Interviewer: Which surface of this bacterial plasmid stabilization protein does the 71-residue minibinder cover?

Target sequence: MPRITFHPDVVKEVKSSYIWYQKQANGLGEDYLTELERSYQAIVELPETWPNFKKGFRRFLLSKFPFSIIYHFNGSTVFVVAVMHNSRKPGYWIERK

Starting binder: DDDDGGGEAEYARLPAGLEADPESQRAVLRYLLRLARYNPVEEVIEIARGFFSDSPEAFERVLAEFERALQ

Predicted complex (target, then binder):
């Protein structure tokens, strides 16, 4: 299976979203992290199945939360460049190589 | 007039965010352990450092539990 790596800004994005969801309801932030990890597993199992999005990046859409995982795959490594809220304008992550 | 003494900022930060909340530390620990199934431990440790960047104490606590659970 390919390796998966995360841009440091993704860690900040996931932290911020976790805090927000945990404030909304007890356990909701944990549910968010659980779906994220399951989504990463799906991506590393079949990294070329998910739709191309913009500028050579692919998008995996979460089902229970309004977020998308934006990533690139070079044949051996999945590079996650964003966990983007679906209402946010795409593109701020293009320079995250 | 009631903005004296940083009261509003104190409320927003007094839950101590992620770094001091034991429930959040457990949730993040479970997430990190699942990531370690697909990632080198060194990469997962850097993710943990990002989550707990504002509290060396929380980072060290979570890191110790993470390393223990990997044994």

Designer: An N-terminal strand and two helices, where hydrophobic target residues I4, F6, V11 and Y40 are flanked by charged K15, E30 and E37. All structures and substitution effects here are inferred from computer predictions, not measured.

Interviewer: With the start as our reference, what do E23L and S24V do?

Designer: In binder helix 2, E23 hydrogen-bonds to target Q22, and S24 to target Y18. The calculation strongly disfavors the pair. No reliable pose emerges, perhaps because neither new side chain can hydrogen-bond.

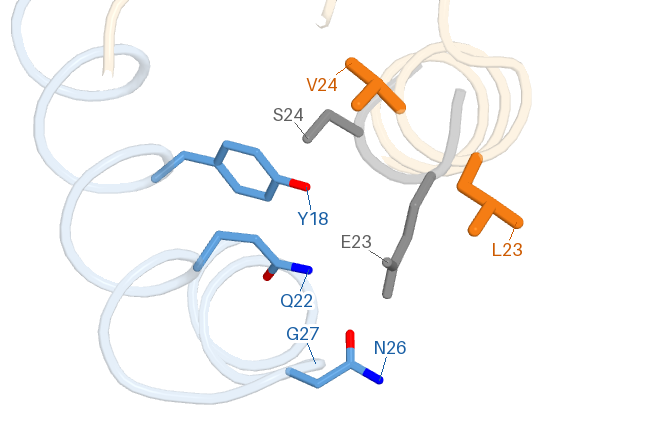
S24V and E23L overlaid on the reference pose near target Y18 and Q22, with old side chains gray, new ones orange and target residues blue. Only one of the repeated predictions is pictured each time, with dashes for its possible hydrogen bonds; the text goes by what most predictions agree on, which may be fewer bonds.

Interviewer: And R13Y with N39S?

Designer: Binder R13 has no steady contact, while loop residue N39 packs against target I4 and bonds to its backbone. This design is strongly favored and becomes the reference. S39 keeps the bond, and binder Y38 gains a backbone-to-backbone bond with I4. Smaller serine may let the chains approach, though neither substitution is isolated.

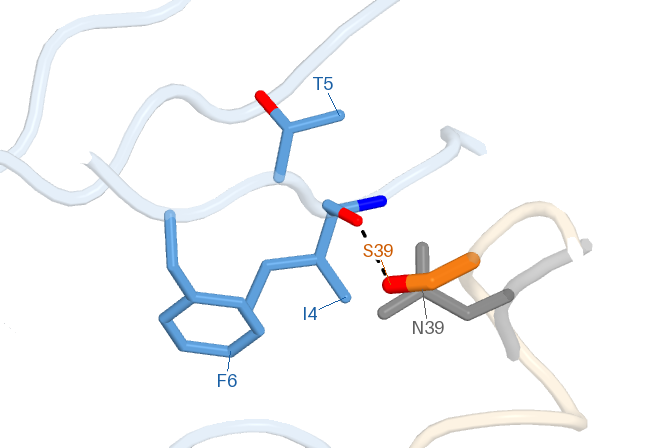
N39S beside target I4, T5 and F6.

Interviewer: What about R30H, R34H and S39W?

Designer: Both arginines form salt bridges with target E37, and S39 bonds to the target strand. The predicted effect is severely deleterious. Docking becomes uncertain, plausibly because histidines are mostly uncharged and tryptophan crowds the strand.

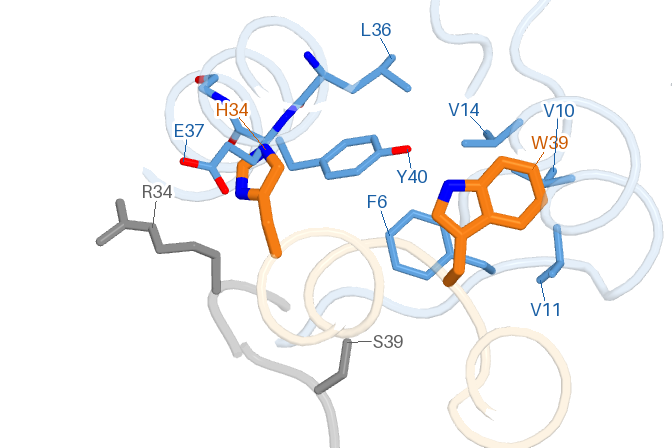
S39W and R34H overlaid on the reference pose near target F6 and E37.

Interviewer: Y38F and E43I?

Designer: Y38 rests against target I4, Q41 and V44, and E43 against target T5. The calculation disfavors this design. Both replacements still pack, but the backbone bond at 38 disappears, and binder L35 leaves target F6, suggesting a poorer fit along the strand.

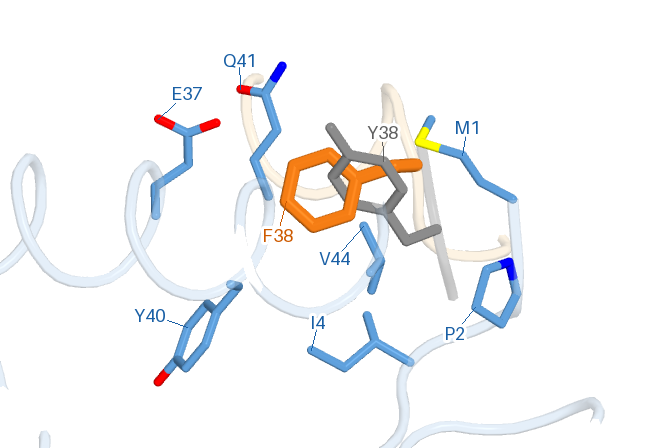
Y38F among target I4, Y40, Q41 and V44.

Interviewer: How do D21A, L35A and S53R fare?

Designer: D21 grazes target Q22, L35 covers target F6 and Y40, and S53 hydrogen-bonds to target K15. They are heavily disfavored, leaving no dependable pose. Alanine may open a hydrophobic gap, and arginine may repel K15.

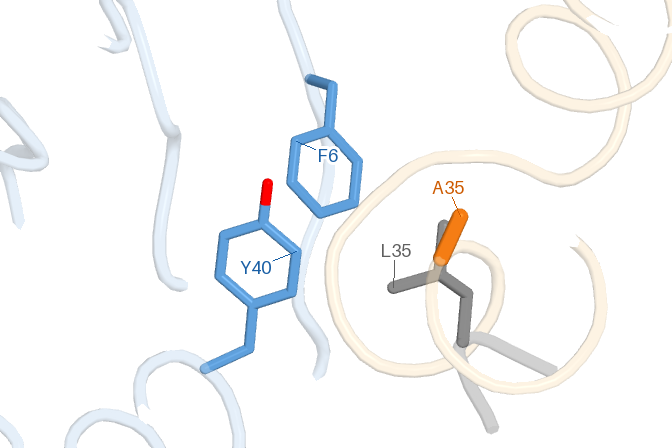
L35A overlaid on the reference pose beside target F6 and Y40.

Interviewer: E23T, S24I and A27L?

Designer: E23 brushes the target, S24 bonds to target Y18, and A27 sits against target E30. The calculation is strongly against them and cannot place the binder reliably. Bulkier side chains at 24 and 27 may not fit.

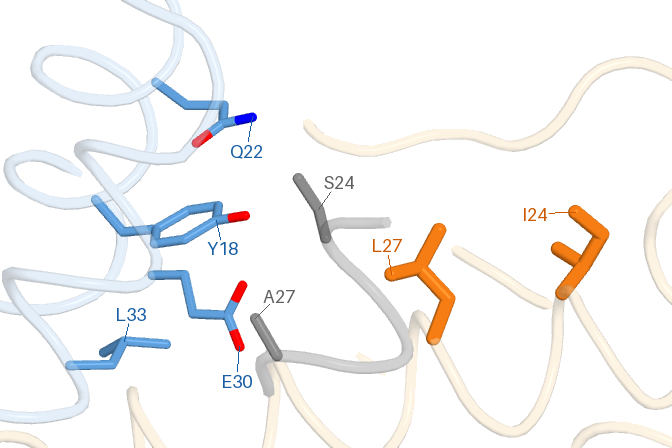
A27L and S24I overlaid on the reference pose near target Y18 and E30.

Interviewer: What happens with Y31I and L35Q?

Designer: Y31 contacts target L33 and hydrogen-bonds to target Y40, which L35 also touches. The pair is predicted to be highly deleterious. The pose is unresolved, probably because the hydrophobic center loses a ring and gains an amide.

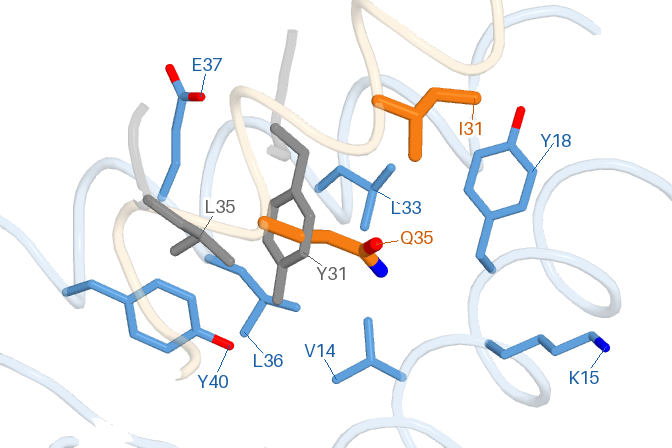
Y31I and L35Q overlaid on the reference pose near target L33 and Y40.

Interviewer: A27S, S39R and F51M?

Designer: A27 meets target E30, S39 bonds to target I4, and F51 in helix 3 covers target V11, V14 and K15. This design is sharply disfavored, with no trustworthy placement. Methionine may replace the flat ring poorly, and arginine may crowd the strand.

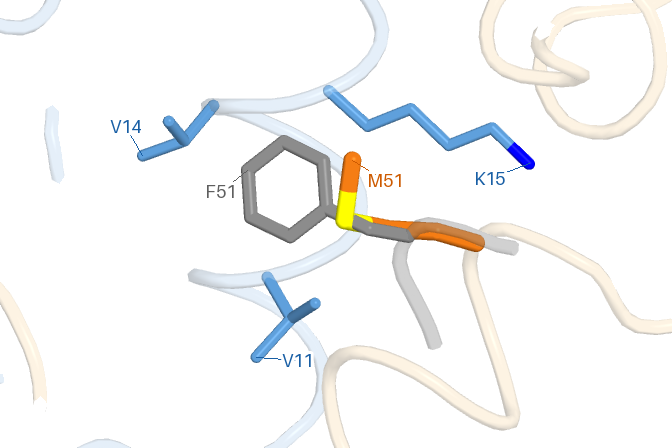
F51M overlaid on the reference pose near target V11, V14 and K15.

Interviewer: What about P15A, R34V and D54E?

Designer: P15 in helix 1 lacks steady contacts, while R34 and D54 form salt bridges with target E37 and K15, respectively. The set is predicted to be beneficial and becomes the reference. Both bridges go, but V34 still packs against E37, and binder Y11 now reaches target S16 and I19. Removing proline may help helix 1 settle, though the credit cannot be divided.

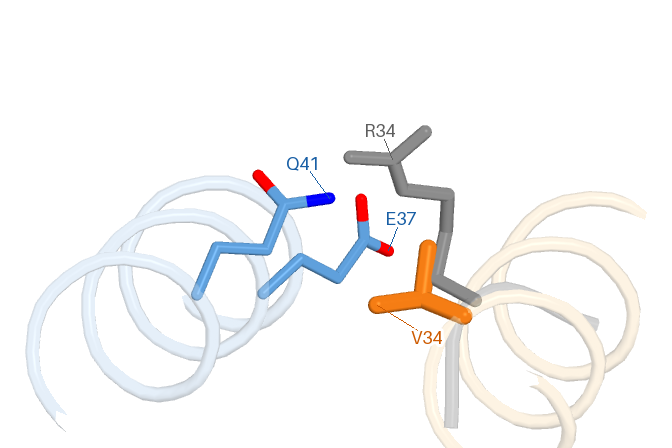
R34V beside target E37 and Q41.

Interviewer: E10D, Y31F and P40Y?

Designer: E10 pairs with target K23, Y31 hydrogen-bonds to target Y40, and P40 skims target R3. The calculation disfavors the combination. The new tyrosine bonds to R3, but shorter D10 loses its salt bridge and F31 packs without hydrogen bonds. Those losses may outweigh the gain.

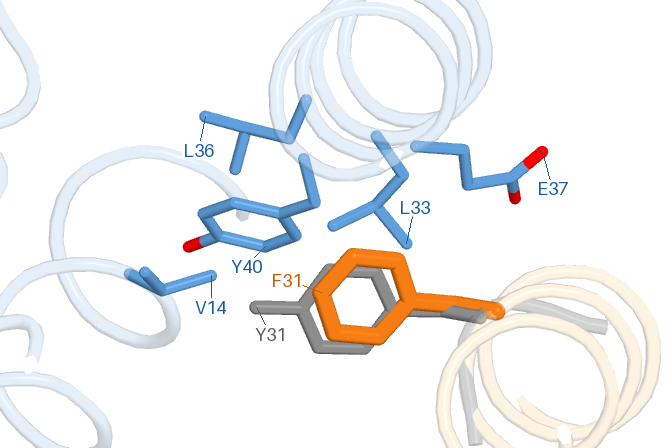
Y31F among target L33, L36, E37 and Y40.

Interviewer: And E19Q, S39L and E43T?

Designer: E19 pairs with target K15, S39 bonds to target I4, and E43 lightly touches target T5. The prediction is strongly deleterious, with no settled pose. Losing both a charge and the serine hydroxyl could explain it.

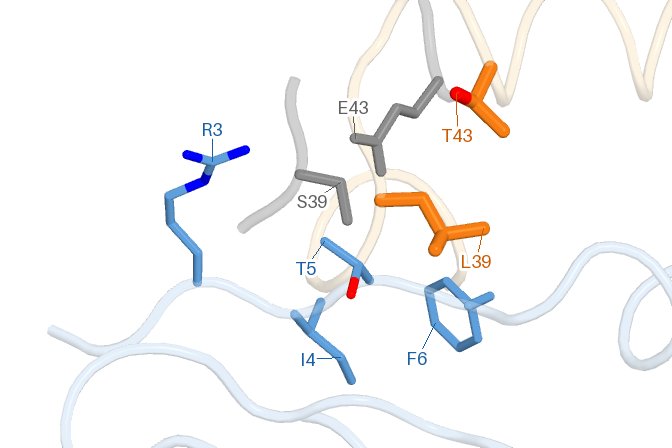
S39L and E43T overlaid on the reference pose near target I4 and T5.

Interviewer: How about V28L with Y31M?

Designer: V28 grazes target L33, while Y31 nestles among target L33, L36, E37 and Y40. This design is heavily disfavored. The binder shifts, M31 meets target F6, V11 and V14 instead, and binder Y11 loses its contacts. The ring at 31 may help fix the orientation.

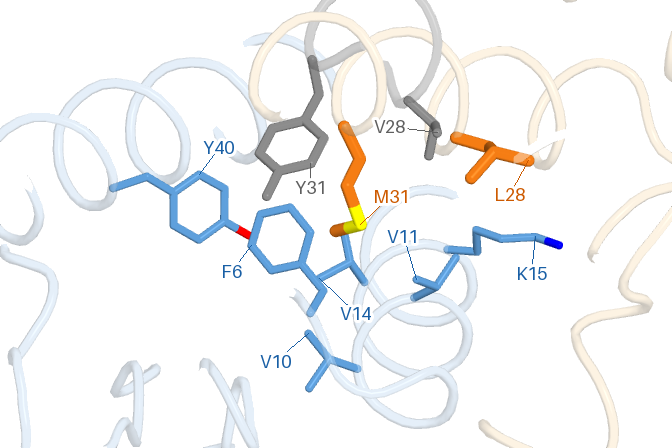
Y31M and V28L near target F6, V11 and V14, with the old binder overlaid on the new pose.

Interviewer: E10T, A27N and I47Q?

Designer: E10 pairs with target K23, A27 meets target E30, and I47 covers target F6 and V11. The calculation strongly disfavors them and finds no convincing arrangement. Polar glutamine on a hydrophobic patch is one possible cause.

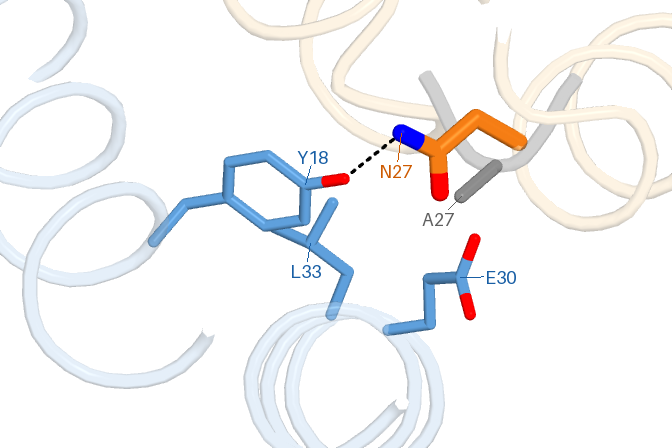
A27N near target Y18, E30 and L33.

Interviewer: What do Y11M and A15W do?

Designer: Y11 bonds to target S16 and packs against target I19, which A15 just reaches. They are predicted to be very deleterious. Neither replacement holds a steady contact, and binder S53 loses its bond to target K15. Helix 1 may no longer lie snugly.

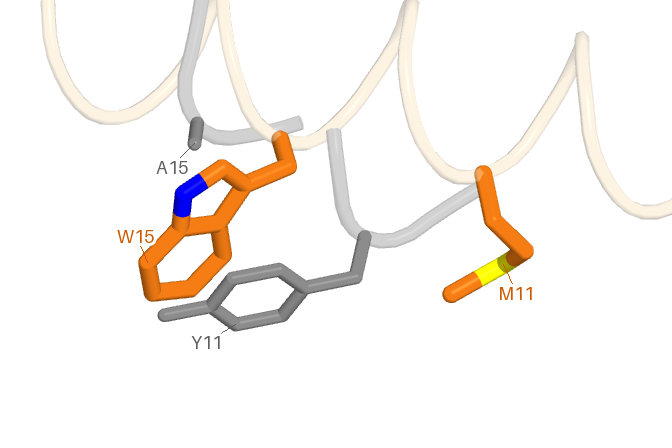
Y11M and A15W, with the old binder overlaid on the new pose and no target residue close enough to draw.

Interviewer: E8D and L14E?

Designer: E8 has no steady partner, and L14 leans on target I19 and K23. The predicted effect is neutral, so the reference stays. E14 forms a salt bridge with K23, perhaps offsetting the lost packing.

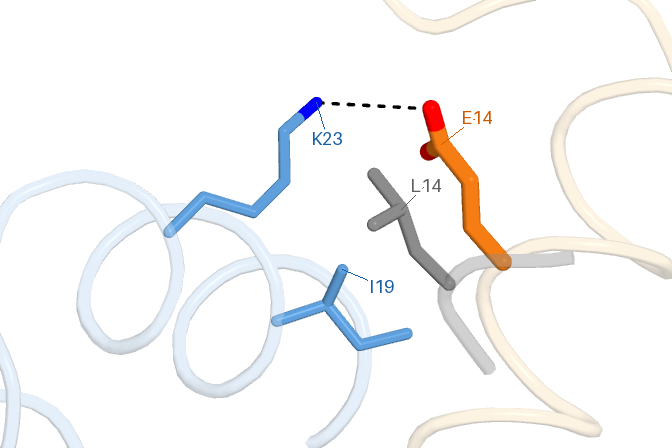
L14E beside target I19 and K23.

Interviewer: A27S with F51D?

Designer: A27 touches target E30, and F51 lies over target V11, V14 and K15. The pair is strongly disfavored, and the binder's position becomes uncertain. Aspartate probably suits the valines poorly, but both designs altering F51 include A27S, so serine could contribute.

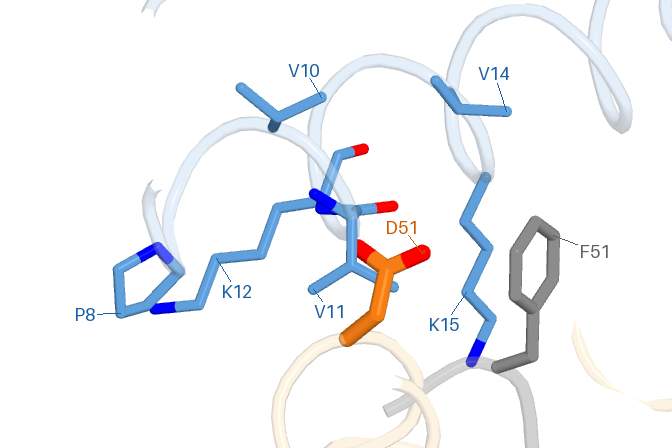
F51D overlaid on the reference pose near target V11, V14 and K15.

Interviewer: Which design ranks highest overall?

Designer: The one carrying R13Y, P15A, R34V, N39S and D54E. It is strongly favored over the start, with a confidently predicted interface.

Its sequence: DDDDGGGEAEYAYLAAGLEADPESQRAVLRYLLVLARYSPVEEVIEIARGFFSESPEAFERVLAEFERALQ

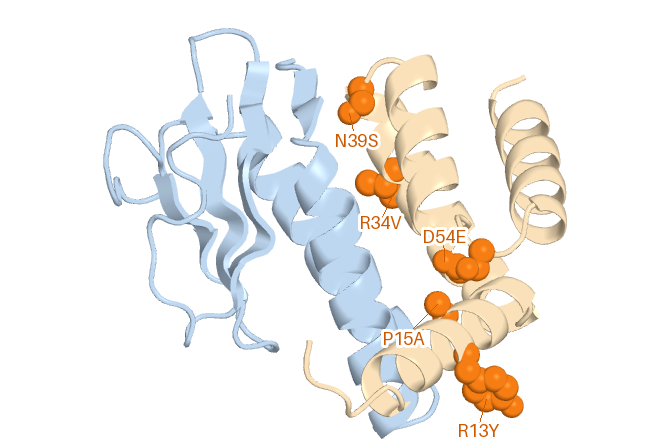
The final complex, with target pale blue, binder pale orange and side chains that differ from the start as orange spheres.

Interviewer: So what does this target want from a binder?

Designer: The predictions favor a hydrophobic center: binder Y31 and L35 against target Y40, and binder I47 and F51 over target F6, V11 and V14. Along the strand, they favor tyrosine at 38 and a small hydrogen-bonding serine at 39, both engaging the backbone of target I4.

At the rim, they favor small residues at binder 24 and 27, tyrosine at 11 against target S16 and I19, and glutamates at 10 and 19 facing target K23 and K15. Salt bridges at 34 and 54 appear dispensable.

They argue against bulk at 15, 24, 27 or 39, removing the rings at 31 or 51, and making the center smaller or more polar. Because the substitutions come in groups, each preference remains an inference.